The target is a carrier domain-containing protein from Lachnospiraceae, possibly a single domain of it.

Target sequence: MEQKEIKDMIKEIVCMISGKKMEIVDDMSLFKYINALDAVYVVMEIEKRTGKNLSGKFKNKSDVMTVNGLTKLLL

Starting nanobody, numbered sequentially along the chain: QVQLQESGGGLVQPGGSLRLSCAASGSLSSLIVVGWYRQDPGKGRELVALILRSGDQLYAGSVKGRFTISRDNAKNTVYLEMSSLKPEDTAVYYCNAIKLLPGGRHREFWGQGTQVTVSS

Modelled complex:
């Protein structure tokens, strides 16, 4: 998948899971948009659509909960 | 029914460190996520860190590199280690946990909160 396709997918998932219609800023923490339960489902839906296993990919203290951060993990 | 008991809050100087604890009354293995929220006076609660059942740790950008969430399954306790504390980290910190129930349902649990104050 191209970078733009990945970013668009993540934004769609966040809007779907949060139930909110909103413009998402690529470097903004997704925690501004989603709660703890939403975060579980966002990760699960990304795994479902991409077929990738994200378990263990968040281990460093890096903040990957942005559109840009998640895109980097999925490239 | 899960009860959450926070501890470890207090007053620290800028640059200081604290460790918050969230002791759960049951096995952490039944919880799909445990998280820390914080609340400034006059504002809504802000999610700062999560630990997923998988052990994956997720952080808000505002605390990246300064806070560490971890868990000890033997003690049924989740920790938030806070370092390089800043005045803007001053808040009541709440532990939050979500339990998966049969049929795809969920129950949410909150602790009572513990005050963290960062002031010179």
């Amino acid at each position: 998948m191209e970078q733009k396709e990945i970013k668009d997918m993540i934004k769609e998932i966040v809007c779907m899971i949060s139930g909110k219609k909103m413009e998402i800023v690529d470097d903004m923490s997704l925690f501004k948009y989603i709660n703890a339960l939403d975060a579980v489902y966002v990760v699960m839906e990304i795994e479902k659509r991409t077929g990738k296993n994200l378990s263990g990919k968040f281990k460093n203290k890096s903040d990957v909960m942005t559109v840009n951060g998640l895109t980097k993990l999925l490239l | 029914q899960v009860q959450l008991q926070e501890s470890g809050g207090g007053l620290v100087q800028p640059g200081g460190s604290l460790r918050l604890s969230c002791a759960a009354s049951g096995s952490l293995s039944s919880l799909i996520v445990v998280g820390w929220y914080r609340q400034d006076p006059g504002k809504g609660r802000e999610l700062v860190a999560l630990i997923l059942r998988s052990g994956d740790q997720l952080y808000a950008g505002s605390v990246k590199g300064r806070f560490t969430i971890s868990r000890d399954n033997a003690k049924n306790t989740v920790y938030l280690e806070m370092s390089s504390l800043k005045p803007e980290d001053t808040a009541v910190y709440y532990c939050n946990a979500i339990k998966l129930l049969p049929g795809g349902r969920h129950r949410e649990f909150w602790g009572q909160g513990t005050q963290v104050t960062v002031s010179s």

All structures and effects described here are computed, not measured, with each effect derived by comparing predicted interfaces.

The first round changes the binder's isoleucine 32 to proline in CDR1 and leucine 58 to arginine in CDR2. Ile32 grazes target Leu37 and Val40, while Leu58 rests on target Phe58 and Met65. The pair is expected to reduce affinity greatly, and no reliable pose emerges. Arginine may bring charge into a nonpolar patch, or proline may distort its loop.

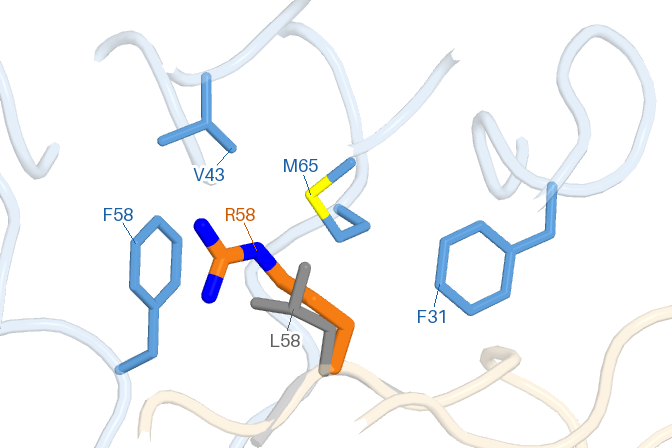
Leucine 58 to arginine, laid onto the earlier pose near target Phe58 and Met65, with the old side chain gray, the new one orange and target residues blue. Dashes in these pictures mark polar contacts in a single prediction; the text counts only contacts that most of the models share.

Again from the starting design, leucine 58 to tyrosine accompanies histidine 106 to valine. Binder His106, in CDR3, contacts target Leu37 and Tyr41 and hydrogen-bonds to the latter. A large reduction in affinity is expected. The placement becomes uncertain, perhaps because tyrosine crowds target Phe58 and Met65, or because valine cannot supply the hydrogen bond.

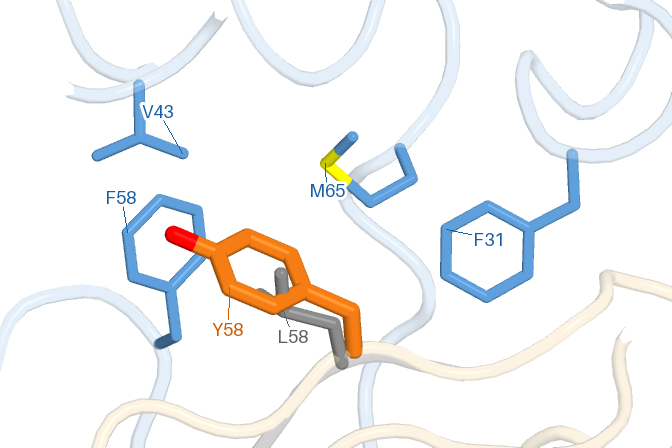
Leucine 58 to tyrosine, overlaid on the earlier pose beside target Phe58 and Met65.

Next come leucine 50 to histidine in CDR2 and isoleucine 98 to alanine in CDR3. Binder Leu50 lies against target Phe31 and Ala36, and Ile98 against target Ala36 and Leu37. Affinity is expected to fall sharply, with no dependable pose. Both edits plausibly weaken hydrophobic packing, one by adding polarity and the other by removing bulk.

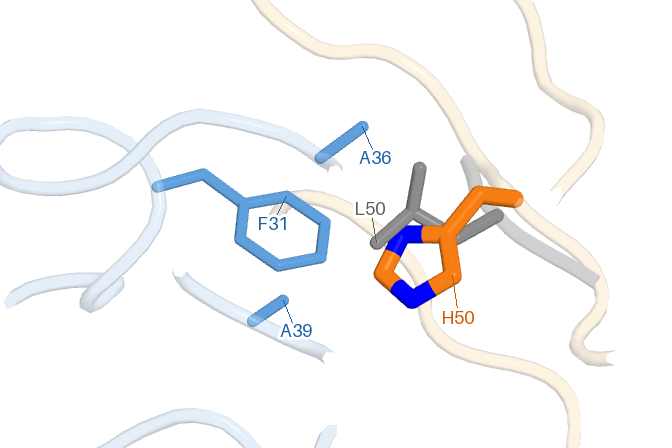
Leucine 50 to histidine, overlaid on the earlier pose near target Phe31 and Ala36.

The fourth round pairs glutamine 57 to threonine in CDR2 with histidine 106 to proline. Binder Gln57 only brushes target Phe58, whereas His106 engages target Leu37 and Tyr41. This is expected to reduce affinity substantially. In a shifted pose, Thr57 grazes target Ser62, and Pro106 meets target Leu37, Val40, Tyr41 and Met44. The wider contact apparently fails to offset losing the Tyr41 hydrogen bond and binder Val33's hold on target Ala36 and Val40.

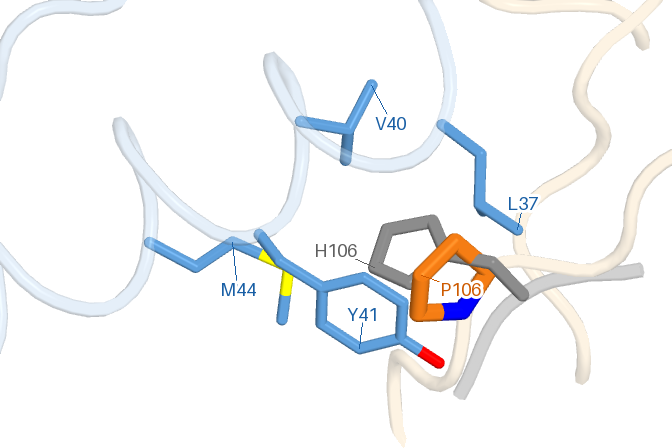
Histidine 106 to proline among target Leu37, Val40, Tyr41 and Met44, with the old binder laid onto the new pose.

Aspartate 56 to asparagine in CDR2 is then combined with isoleucine 98 to glycine. Binder Asp56 touches target Ser55 and Phe58 and hydrogen-bonds to the backbone of target Gly56; Ile98 covers target Ala36 and Leu37. Expected affinity drops steeply, and the pose is unresolved. Asparagine preserves shape, so the missing side chain at 98 is a plausible cause, though not an isolated one.

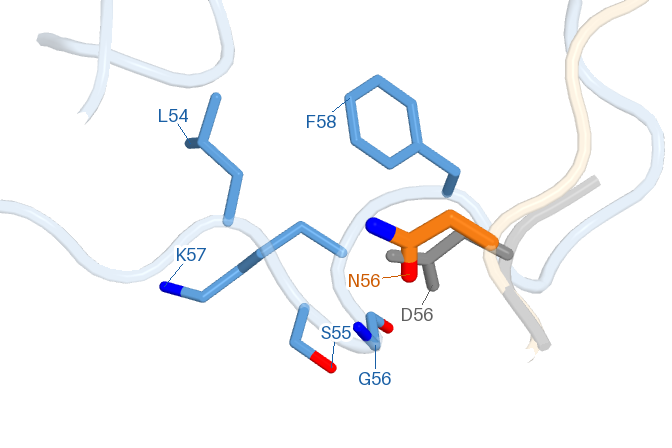
Aspartate 56 to asparagine, overlaid on the earlier pose by target Ser55, Gly56 and Phe58.

The sixth round makes isoleucine 32 to phenylalanine, at the fringe of target Leu37 and Val40, and aspartate 56 to phenylalanine, beside target Ser55 and Gly56. Together they are expected to reduce affinity greatly. No credible pose remains, and either ring may be too large for its site.

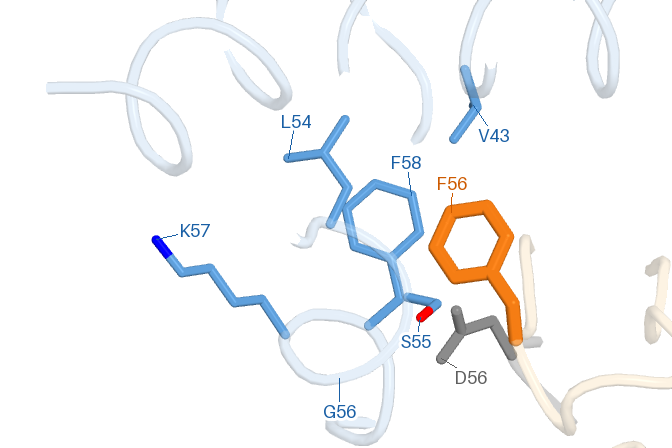
Aspartate 56 to phenylalanine near target Ser55, Gly56 and Phe58.

Leucine 58 to valine and histidine 106 to threonine follow, replacing the binder's contacts with target Phe58 and Met65 and with target Leu37 and Tyr41, respectively. A large loss of affinity is expected, without a trustworthy placement. These shorter side chains may fail to reach their partners.

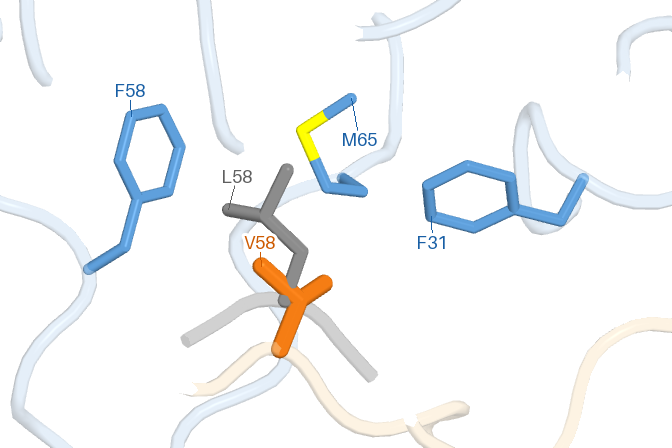
Leucine 58 to valine beside target Phe31, Phe58 and Met65.

The eighth round changes leucine 50 to asparagine, where the binder meets target Phe31 and Ala36, and aspartate 56 to tyrosine, where it bonds to target Gly56. Affinity is expected to be much reduced, and the arrangement is uncertain. An amide probably suits the nonpolar patch poorly, while tyrosine may crowd the target.

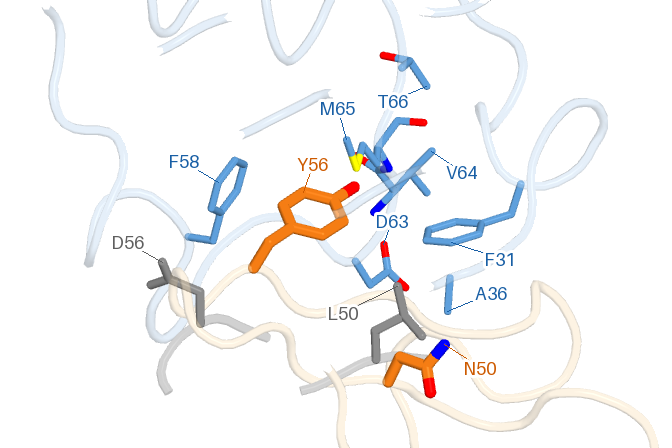
Leucine 50 to asparagine and aspartate 56 to tyrosine, with target Phe31, Ala36, Phe58 and Met65.

Tyrosine 59 to valine in CDR2 comes with histidine 106 to glutamine. Binder Tyr59 leans on target Lys61, and His106 on target Leu37 and Tyr41. The combination is expected to reduce affinity markedly and yields no reliable pose. Both edits remove flat rings, which may provide packing that the replacements cannot.

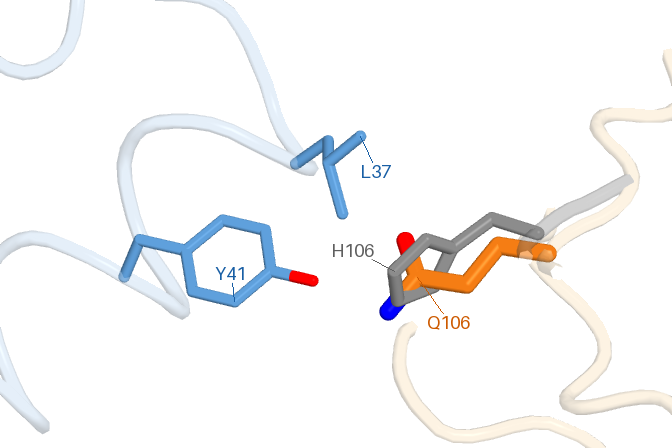
Histidine 106 to glutamine, overlaid on the earlier pose near target Leu37 and Tyr41.

In the tenth round, valine 33 to tryptophan in CDR1 joins glutamine 57 to isoleucine. Binder Val33 sits against target Ala36 and Val40, and Gln57 skims target Phe58. A steep fall in affinity is expected, with the pose undetermined. Tryptophan may simply not fit where valine nestles against the helix.

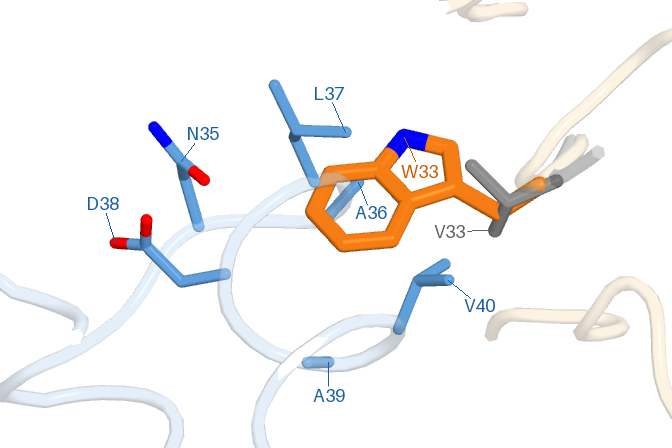
Valine 33 to tryptophan, overlaid on the earlier pose by target Ala36 and Val40.

Leucine 50 to tyrosine and aspartate 56 to glutamate enlarge the residues facing target Phe31 and Ala36 and target Ser55, Gly56 and Phe58, respectively. They are expected to reduce affinity greatly. No dependable pose appears; since glutamate keeps the charge, added bulk at either site is a possible explanation.

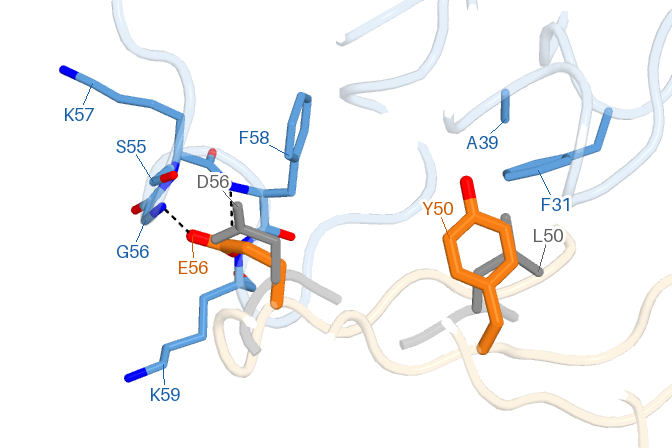
Leucine 50 to tyrosine and aspartate 56 to glutamate, with target Phe31, Ser55, Gly56 and Phe58.

The twelfth round makes aspartate 56 to isoleucine and leucine 58 to alanine, altering two residues that touch target Phe58. Expected affinity is far lower. The binder shifts, putting Ile56 against target Val43, Leu54 and Met65, and Ala58 against target Phe31 and Met65. These nonpolar contacts seem not to compensate for lost ones, including the hydrogen bond from binder framework Tyr37 to the backbone of target Ala36.

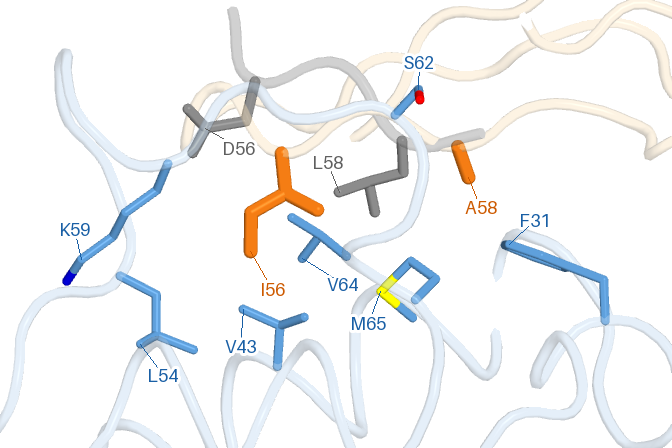
Aspartate 56 to isoleucine and leucine 58 to alanine, with target Phe31, Val43, Leu54 and Met65.

With the starting design still the running best, serine 54 to aspartate in CDR2 accompanies aspartate 56 to glycine. Binder Ser54 grazes target Ser55, and Asp56 bonds to target Gly56. The pair is expected to enhance affinity and becomes the running best. Asp54 hydrogen-bonds to target Ser55, while Gly56 makes only glancing contacts. Binder Leu52 now packs against target Phe58, and binder Gln57 forms a backbone-to-backbone hydrogen bond with it, although Leu50 and Ile98 lose target Ala36. Glycine may let the backbones approach while aspartate anchors the loop, but their contributions cannot be separated.

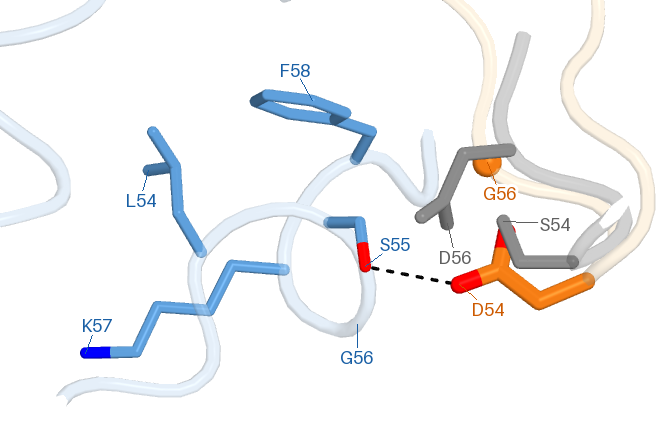
Serine 54 to aspartate and aspartate 56 to glycine beside target Ser55, Gly56 and Phe58.

On this new background come valine 33 to phenylalanine, facing target Ala36 and Val40, and leucine 50 to methionine, facing target Phe31. A large reduction in affinity is expected, and no credible pose is found. Both replacements are hydrophobic, suggesting that shape matters here; the ring at 33 may crowd the helix, as tryptophan perhaps did.

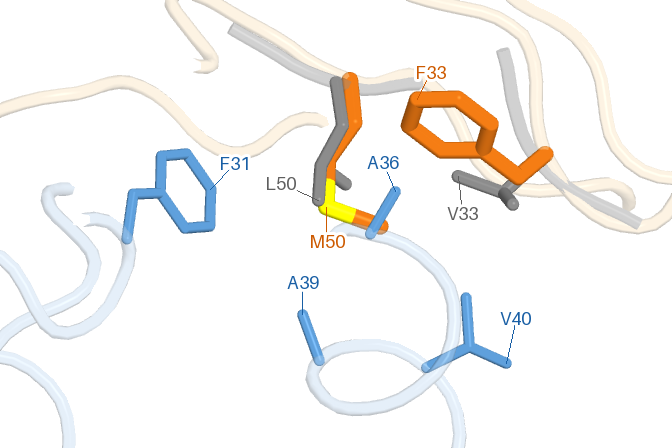
Valine 33 to phenylalanine and leucine 50 to methionine, with target Phe31, Ala36 and Val40.

The fifteenth round changes leucine 52 to tyrosine and leucine 58 to isoleucine. Both leucines contact target Phe58, and Leu58 also reaches target Asp63 and Met65. The edits are expected to reduce affinity substantially. Tyr52 meets target Ser55 and Phe58, and Ile58 keeps target Phe58 and Met65, but the pose moves. Binder Val33 loses target Ala36, and binder Tyr37 loses its hydrogen bond there, suggesting that reshaping CDR2 disturbs the other side of the interface.

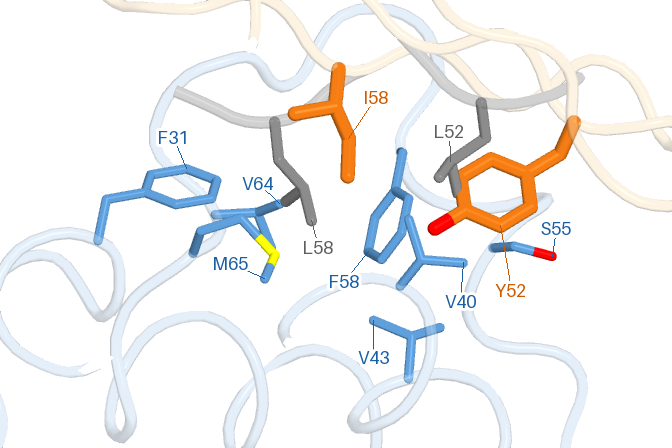
Leucine 52 to tyrosine and leucine 58 to isoleucine, with target Ser55, Phe58 and Met65.

Glutamine 57 to threonine is next paired with isoleucine 98 to valine. Binder Gln57 bonds through its backbone to target Phe58 and touches target Lys59 and Asn60; Ile98 contacts target Leu37. Affinity is expected to be enhanced, and both edits enter the running best. Thr57 keeps the backbone bond but sheds the other contacts, while Val98 retains target Leu37. The contacts do not explain the gain. Threonine's earlier loss may reflect its proline partner or the different background.

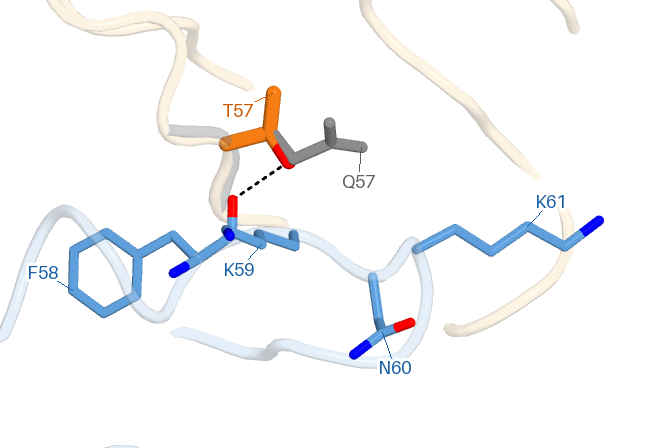
Glutamine 57 to threonine near target Phe58, Lys59 and Asn60.

Tyrosine 59 to lysine then accompanies histidine 106 to isoleucine. Binder Tyr59 rests on target Lys61 and forms backbone hydrogen bonds with target Asp63 and Met65; His106 now contacts only target Leu37. This is expected to reduce affinity greatly. Ile106 keeps its contact, but Lys59 moves to target Ser62 and retains only the Met65 bond. Backbone bonds from binder Thr57 to target Phe58 and binder Gly65 to target Lys61 also vanish, suggesting that tyrosine helps align the chains.

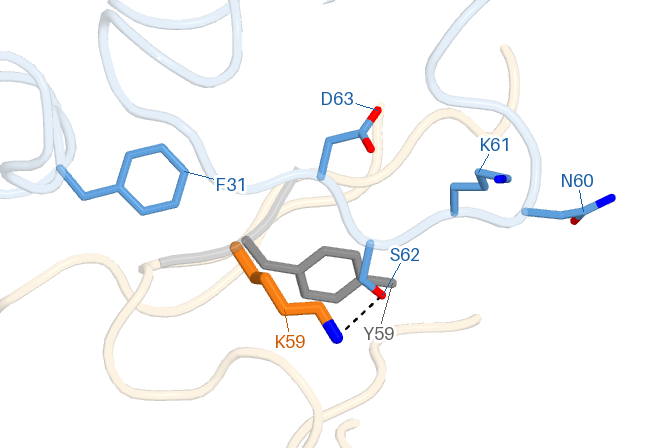
Tyrosine 59 to lysine near target Lys61, Ser62 and Asp63.

The best design overall carries serine 54 to aspartate, aspartate 56 to glycine, glutamine 57 to threonine and isoleucine 98 to valine. Together they are expected to enhance affinity greatly over the start, and the interface is predicted with confidence.

Final sequence: QVQLQESGGGLVQPGGSLRLSCAASGSLSSLIVVGWYRQDPGKGRELVALILRDGGTLYAGSVKGRFTISRDNAKNTVYLEMSSLKPEDTAVYYCNAVKLLPGGRHREFWGQGTQVTVSS

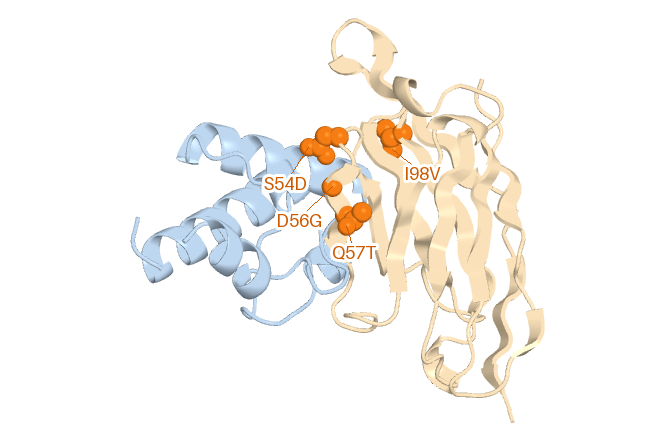
The whole final complex, with the target pale blue, the binder pale orange and side chains that differ from the start as orange spheres.

Against the target's helical patch of Phe31, Ala36, Leu37 and Val40, the predictions favor modestly sized aliphatic side chains: binder Val33, Leu47, Leu50 and Val98. Binder Tyr37 adds a hydrogen bond to target Ala36, and His106 rests on target Leu37. Around target Phe58 and Met65, they favor leucines at binder positions 52 and 58, with Asp54 bonding to target Ser55 and glycine at 56. Binder Thr57, Tyr59 and Gly65 pair backbone to backbone with target Phe58, Lys61, Asp63 and Met65, supported by Tyr59's packing on target Lys61 and framework Lys64's on target Ser62 and Val64.

The predictions disfavor aromatic rings at binder positions 33 and 52, side chains larger than aspartate at 56, alanine or glycine at 98, and every replacement tried for Ile32, Leu50, Leu58, Tyr59 and His106. Because edits always come in pairs, these cautions apply most firmly to the combinations tested. Overall, the predictions favor compact packing and backbone pairing over added bulk.